# Side chains of a minibinder against a Flavobacterium thioredoxin family protein

The target was a thioredoxin family protein from Flavobacterium.

Target sequence: MKQLKTFFFIVITMSLCSASSISGGNDELVIVKKAKDTNKYIAVYFSGSDWCSICHVFKKEFVEQKEIATILGTDYVYYNADFPQRKKLAKEIAITNDAIAEKLNPNGIFPLLVIADENLNVRKIITKVMGYDKGLLALKASVKK

Starting binder sequence: DALLRRLRDASIDPTGPDGGENLEKAVAREKGNPPHIRRVLRRLIRTARRQLRRTDDPDVREFFRNAIRIYRRVLRRL

All structures and changes in binding described here were computed, not measured.

## Helix 4 and helix 1

The first round put asparagine in place of the binder's Phe63, and the predicted effect was neutral. On helix 4, the ring had rested against target Ile109, Leu112 and Thr127, which asparagine only grazed. New contacts elsewhere, including a backbone hydrogen bond between binder Ile12 and target Phe110, may have compensated. The starting design remained the incumbent, the best so far.

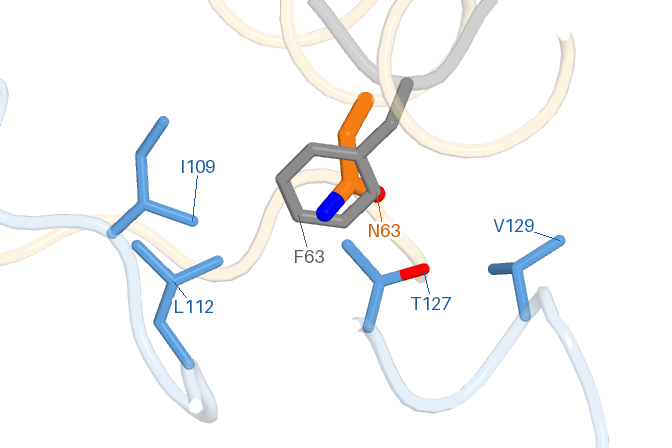
Asparagine (orange) in place of binder Phe63 (gray), with target Ile109, Leu112, Thr127 and Val129 in blue. Each close-up shows one of several predicted models, with close polar atoms joined by dashes; some don't hold up in repeat predictions, and the text doesn't count them.

Lysine in place of Arg8, on helix 1, had a positive predicted effect. Arginine had lain along target Pro106, Asn107 and Gly108. Lysine met only Asn107, while binder Gln51 gained contact with Pro106. A slimmer side chain of the same charge may have suited this target loop better. The edit was carried forward.

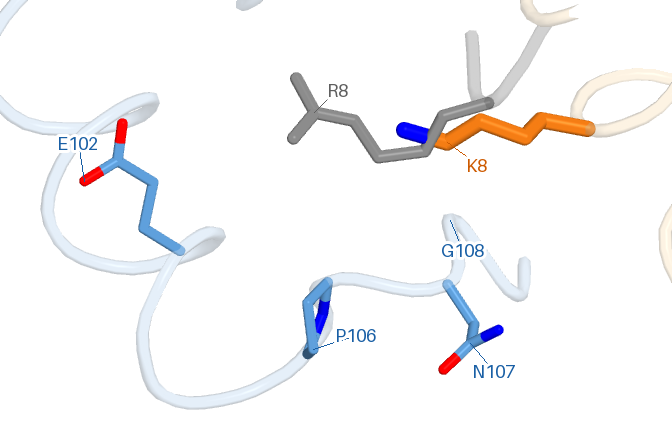
Lysine in place of binder Arg8, with target Glu102, Pro106, Asn107 and Gly108.

## Helix 3 and its surroundings

With serine in place of Ala48, on helix 3, the predicted effect was negative. Alanine had just brushed target Asn107. Serine hydrogen-bonded to it, but the binder shifted and its Thr47 lost contact with that asparagine. The new bond apparently did not repay the disturbed fit.

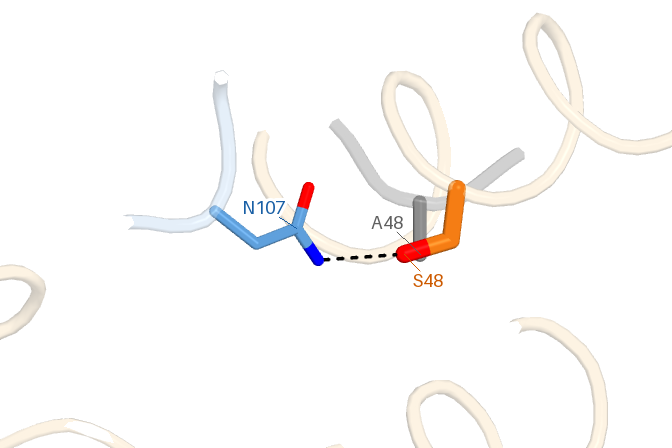
Serine in place of binder Ala48, beside target Asn107.

The next round combined methionine in place of Arg54 with leucine in place of Asp59, and the predicted effect was strongly negative. Methionine removed a positive charge near target Lys103 but scarcely reached target Val122. On helix 4, leucine exchanged a salt bridge to target Lys124 for packing against target Met130, and the binder moved. Losing the bridge may have mattered, though neither edit was tested alone.

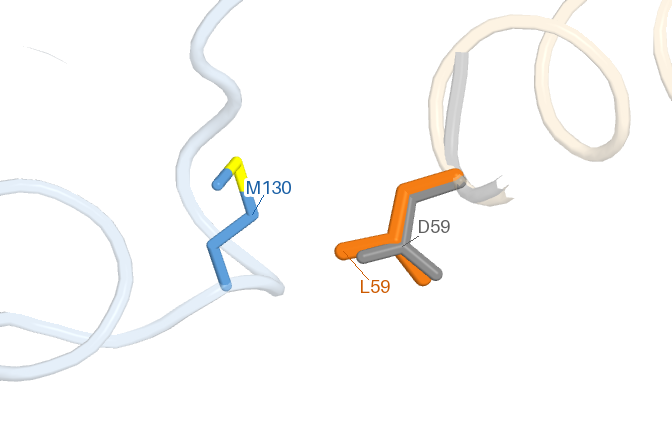
Leucine in place of binder Asp59, near target Met130, with the old binder overlaid on the new pose.

Glutamate in place of Arg43, together with valine in place of Ala48, gave a large negative predicted effect. Position 43 had no lasting target contact before or after. Valine hardly touched target Asn107, yet binder Thr47 again lost its packing there. Crowding by the branched valine was plausible, but the charge reversal could also have contributed.

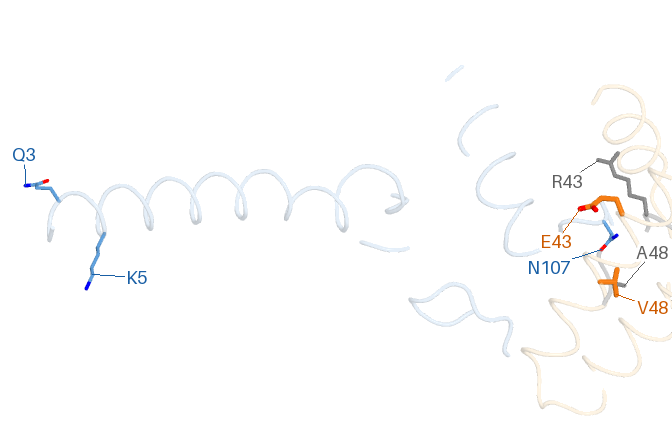
Valine and glutamate in place of binder Ala48 and Arg43, with target Gln3, Lys5 and Asn107.

For isoleucine in place of Ala48, the predicted effect was strongly negative. The larger side chain did pack against target Asn107, but the binder was displaced, and its Ser11 gave up a hydrogen bond to the backbone of target Phe110 while meeting target Trp51. Position 48 seemed to have little room beyond a methyl group.

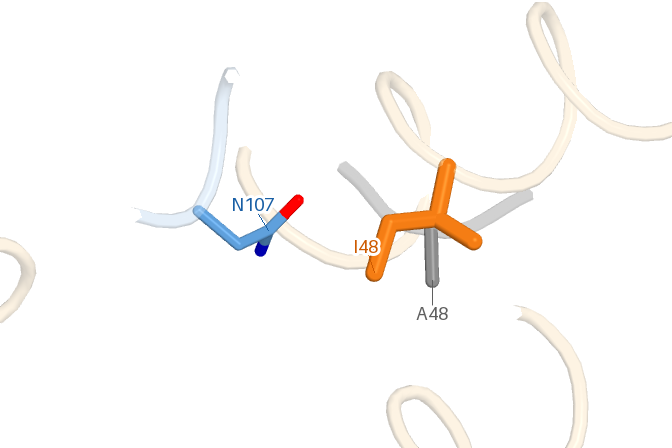
Isoleucine in place of binder Ala48, beside target Asn107.

Serine in place of Thr47 was negative in its predicted effect. Threonine had nestled against target Pro106 and Asn107, whereas serine only skimmed them. Serine retains the hydroxyl but lacks the methyl group, so that methyl probably supplied useful packing.

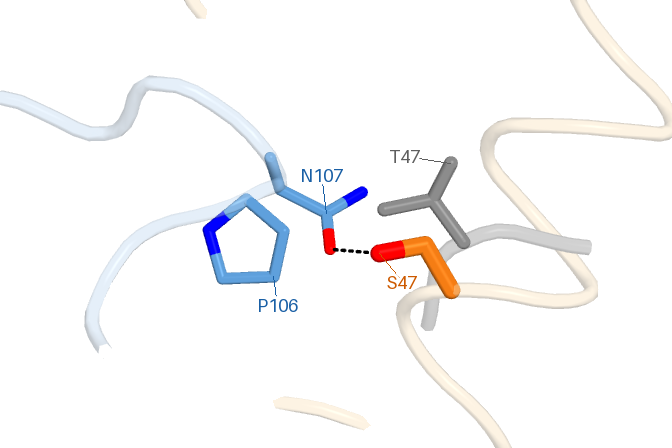
Serine in place of binder Thr47, with target Pro106 and Asn107.

## The binder's loop and the helices around it

Alanine in place of Pro14 came with leucine in place of Val40, for a negative predicted effect. The loop proline's contact with target Ile109 disappeared. As the binder shifted, its Ile12 also left Ile109, and its Ser11 lost the bond to target Phe110. Position 40 made no steady contact either way, which suggested, without proving, that proline's packing and rigidity were the main loss.

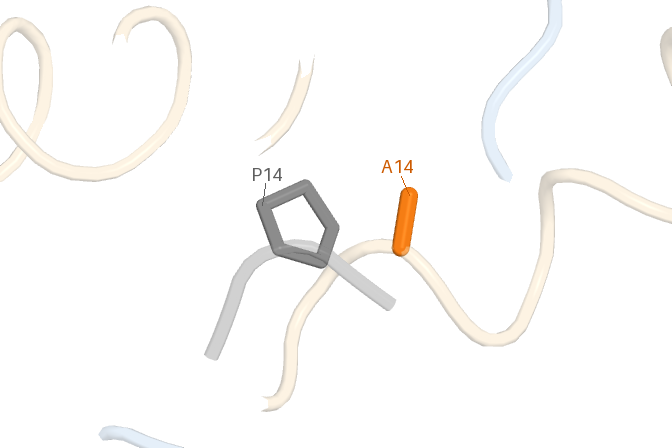
Alanine in place of binder Pro14, with the old binder overlaid on the new pose and no target residue near enough to draw.

When isoleucine stood in place of Thr47, the predicted effect was negative. It kept contact with target Pro106 but not Asn107, and in the altered pose binder Phe64 came away from target Ile125. With both a smaller and a larger replacement disfavored, threonine appeared well sized for this site.

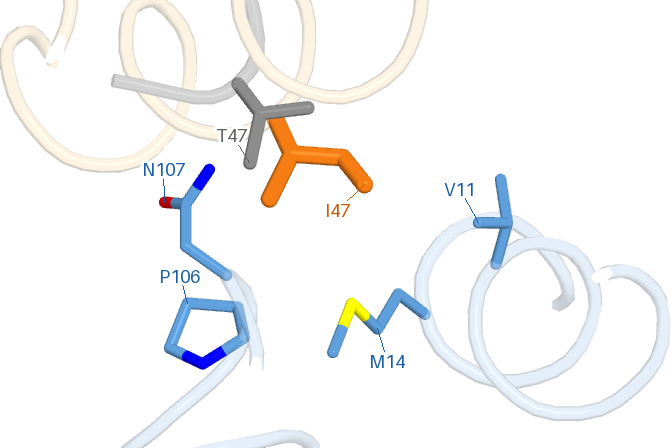
Isoleucine in place of binder Thr47, with target Val11, Met14, Pro106 and Asn107.

Valine in place of Arg5 had essentially no predicted effect. This helix 1 arginine had leaned on target Phe7, and valine found no regular partner, so that contact seemed dispensable. The incumbent stayed as it was.

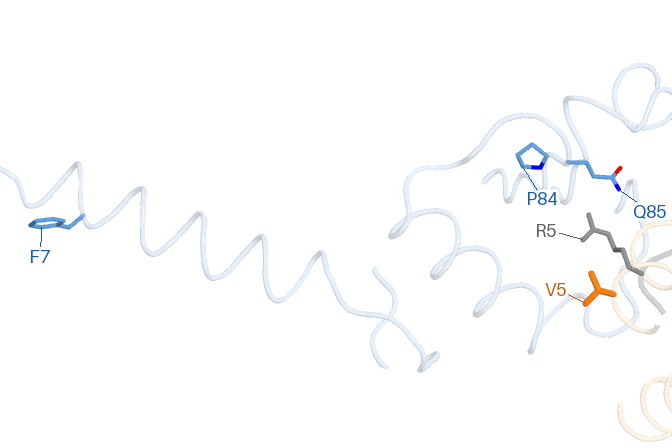
Valine in place of binder Arg5, with target Phe7, Pro84 and Gln85.

Tyrosine in place of Leu23 and phenylalanine in place of Gln51 together had a strongly negative predicted effect. Position 23, on helix 2, engaged the target in neither form. Phenylalanine kept glutamine's contact with target Pro106 and added target Val122. The binder moved, gaining contacts with target Thr127 and Asn107 but losing the bond from its Ser11 to target Phe110. Added contacts evidently did not guarantee a better fit.

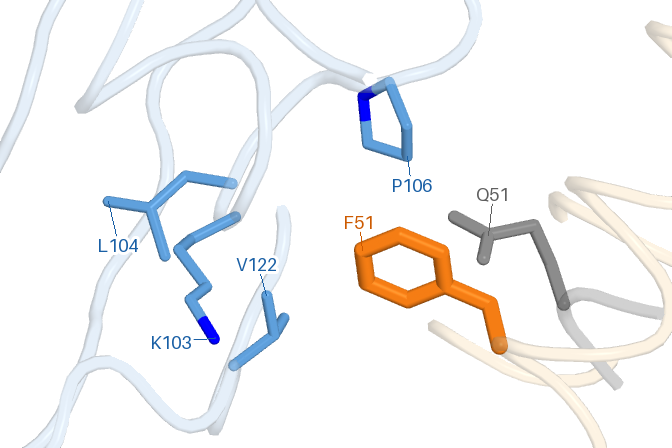
Phenylalanine in place of binder Gln51, with target Lys103, Leu104, Pro106 and Val122.

Another round paired isoleucine in place of Gln51 with histidine in place of Arg54, and the predicted effect was sharply negative. Isoleucine still met target Pro106. Histidine made no persistent contact, where arginine had sat near the like-charged target Lys103. Binder Thr47 lost its packing on target Asn107, a possible cause that could not be assigned to either edit.

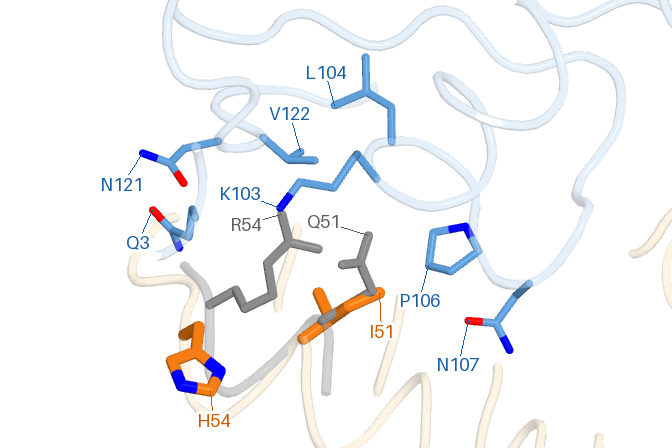
Isoleucine and histidine in place of binder Gln51 and Arg54, with target Lys103, Pro106, Asn107 and Val122.

The predicted effect of valine in place of Arg43 was negligible. Neither side chain held on to the target, which probably explained the tolerance. The incumbent still carried only the Lys8 edit.

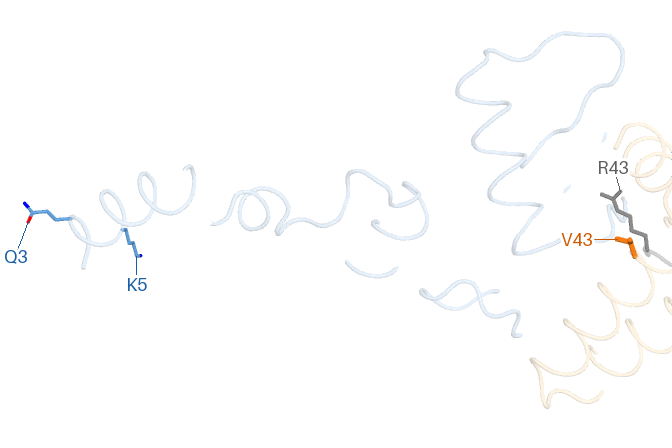
Valine in place of binder Arg43, with target Gln3 and Lys5.

## The target surface around Ile109 and Ile125

Valine in place of Phe63 produced a positive predicted effect. It retained the ring's contacts with target Ile109 and Thr127 and dropped those with Leu112 and Ile125. The binder resettled, trading several contacts: its Ser11 lost the bond to target Phe110 but met Trp51, and the backbone of its Ala48 bonded to target Asn107. Given asparagine's neutral result, a side chain both smaller and nonpolar may have allowed better seating. This design became the incumbent.

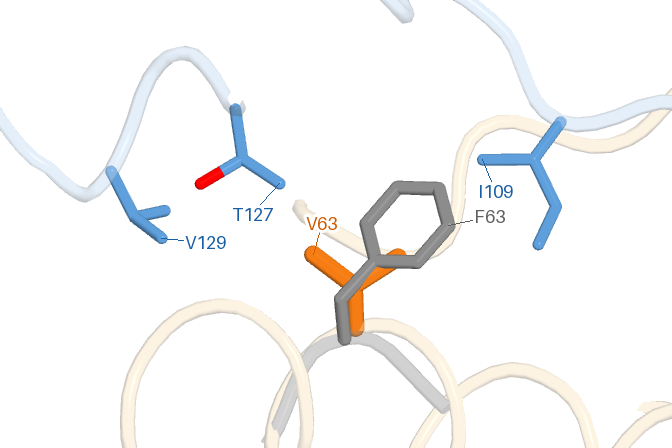
Valine in place of binder Phe63, with target Ile109, Thr127 and Val129 and the old binder overlaid on the new pose.

With tyrosine in place of Arg54, the predicted effect was strongly negative. Arginine had no stable target partner in this incumbent. Tyrosine reached target Val122, but on helix 4, binder Asp59, Val63 and Tyr71 lost contacts with target Met130, Thr127 and the Asn107 backbone, respectively. Accommodating the ring may have loosened that neighboring helix's hold.

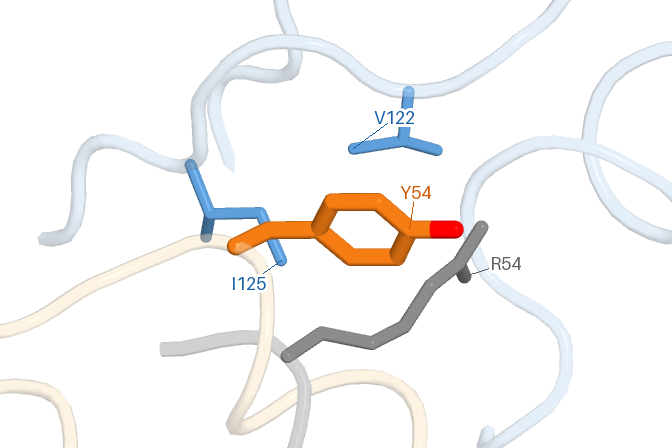
Tyrosine in place of binder Arg54, with target Val122 and Ile125.

## The target surface around Trp51

Arginine in place of Ser11, along with glutamine in place of Asp13, had a positive predicted effect. Arginine kept serine's contacts with target Trp51 and Phe110, added Phe83, and formed a salt bridge with Asp98. Glutamine kept aspartate's contact with target Ile54 and extended to Trp51 and Cys52. Binder Lys8 also gained a salt bridge to target Glu102. Longer loop side chains plausibly covered this aromatic patch better, though the credit could not be divided. Both edits were kept.

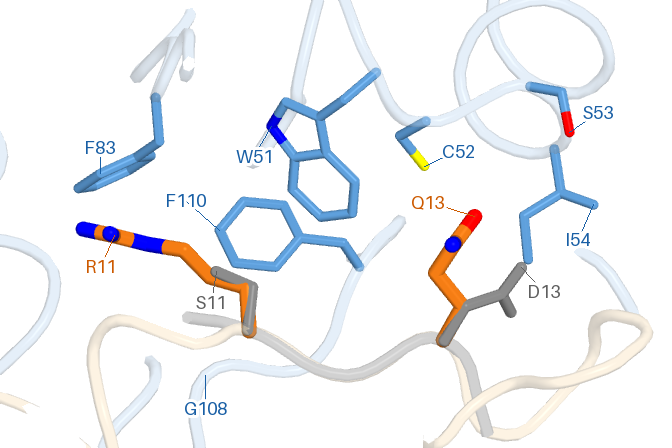
Arginine and glutamine in place of binder Ser11 and Asp13, with target Trp51, Cys52, Ile54, Phe83 and Phe110.

## The whole interface

The best design overall carried Lys8, Arg11, Gln13 and Val63. Relative to the start, their combined predicted effect was strongly positive.

Final binder sequence: DALLRRLKDARIQPTGPDGGENLEKAVAREKGNPPHIRRVLRRLIRTARRQLRRTDDPDVREVFRNAIRIYRRVLRRL

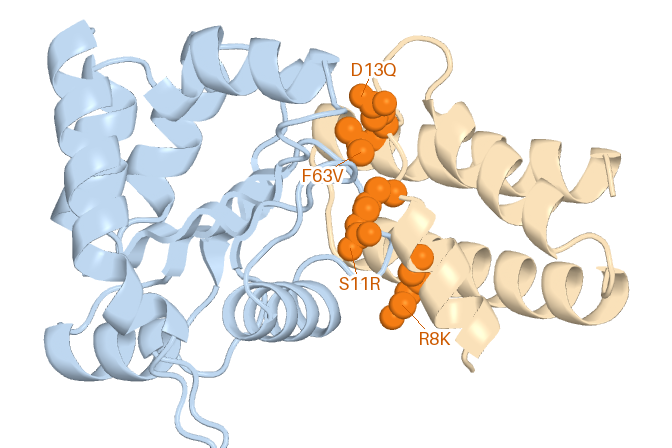
The final complex, with the target pale blue, the binder pale orange and side chains that differ from the start as orange spheres.

The predictions favored a binder that gripped the target loop from Pro106 to Phe110. Binder Ile12, Pro14, Val63 and Phe64 gathered nonpolar side chains around target Ile109, while binder Val60 and Phe64 covered target Ile125. The backbone of binder Ile12 paired with target Gly108 and Phe110, and target Asn107 formed hydrogen bonds with binder Tyr71 and the backbones of binder Leu44 and Ala48.

Around that core, they favored positive charges at binder positions 8 and 11, facing target Glu102 and Asp98, with glutamine at 13 accompanying the arginine. Binder Asp57 and Asp59 supplied negative charges opposite target Lys134. Compact residues were preferred at three binder positions: threonine at 47, alanine at 48 and valine at 63. The predictions argued against enlarging Ala48, resizing Thr47 or putting tyrosine at 54 and, less certainly because the edits came in pairs, against replacing binder Pro14, Gln51 or Asp59.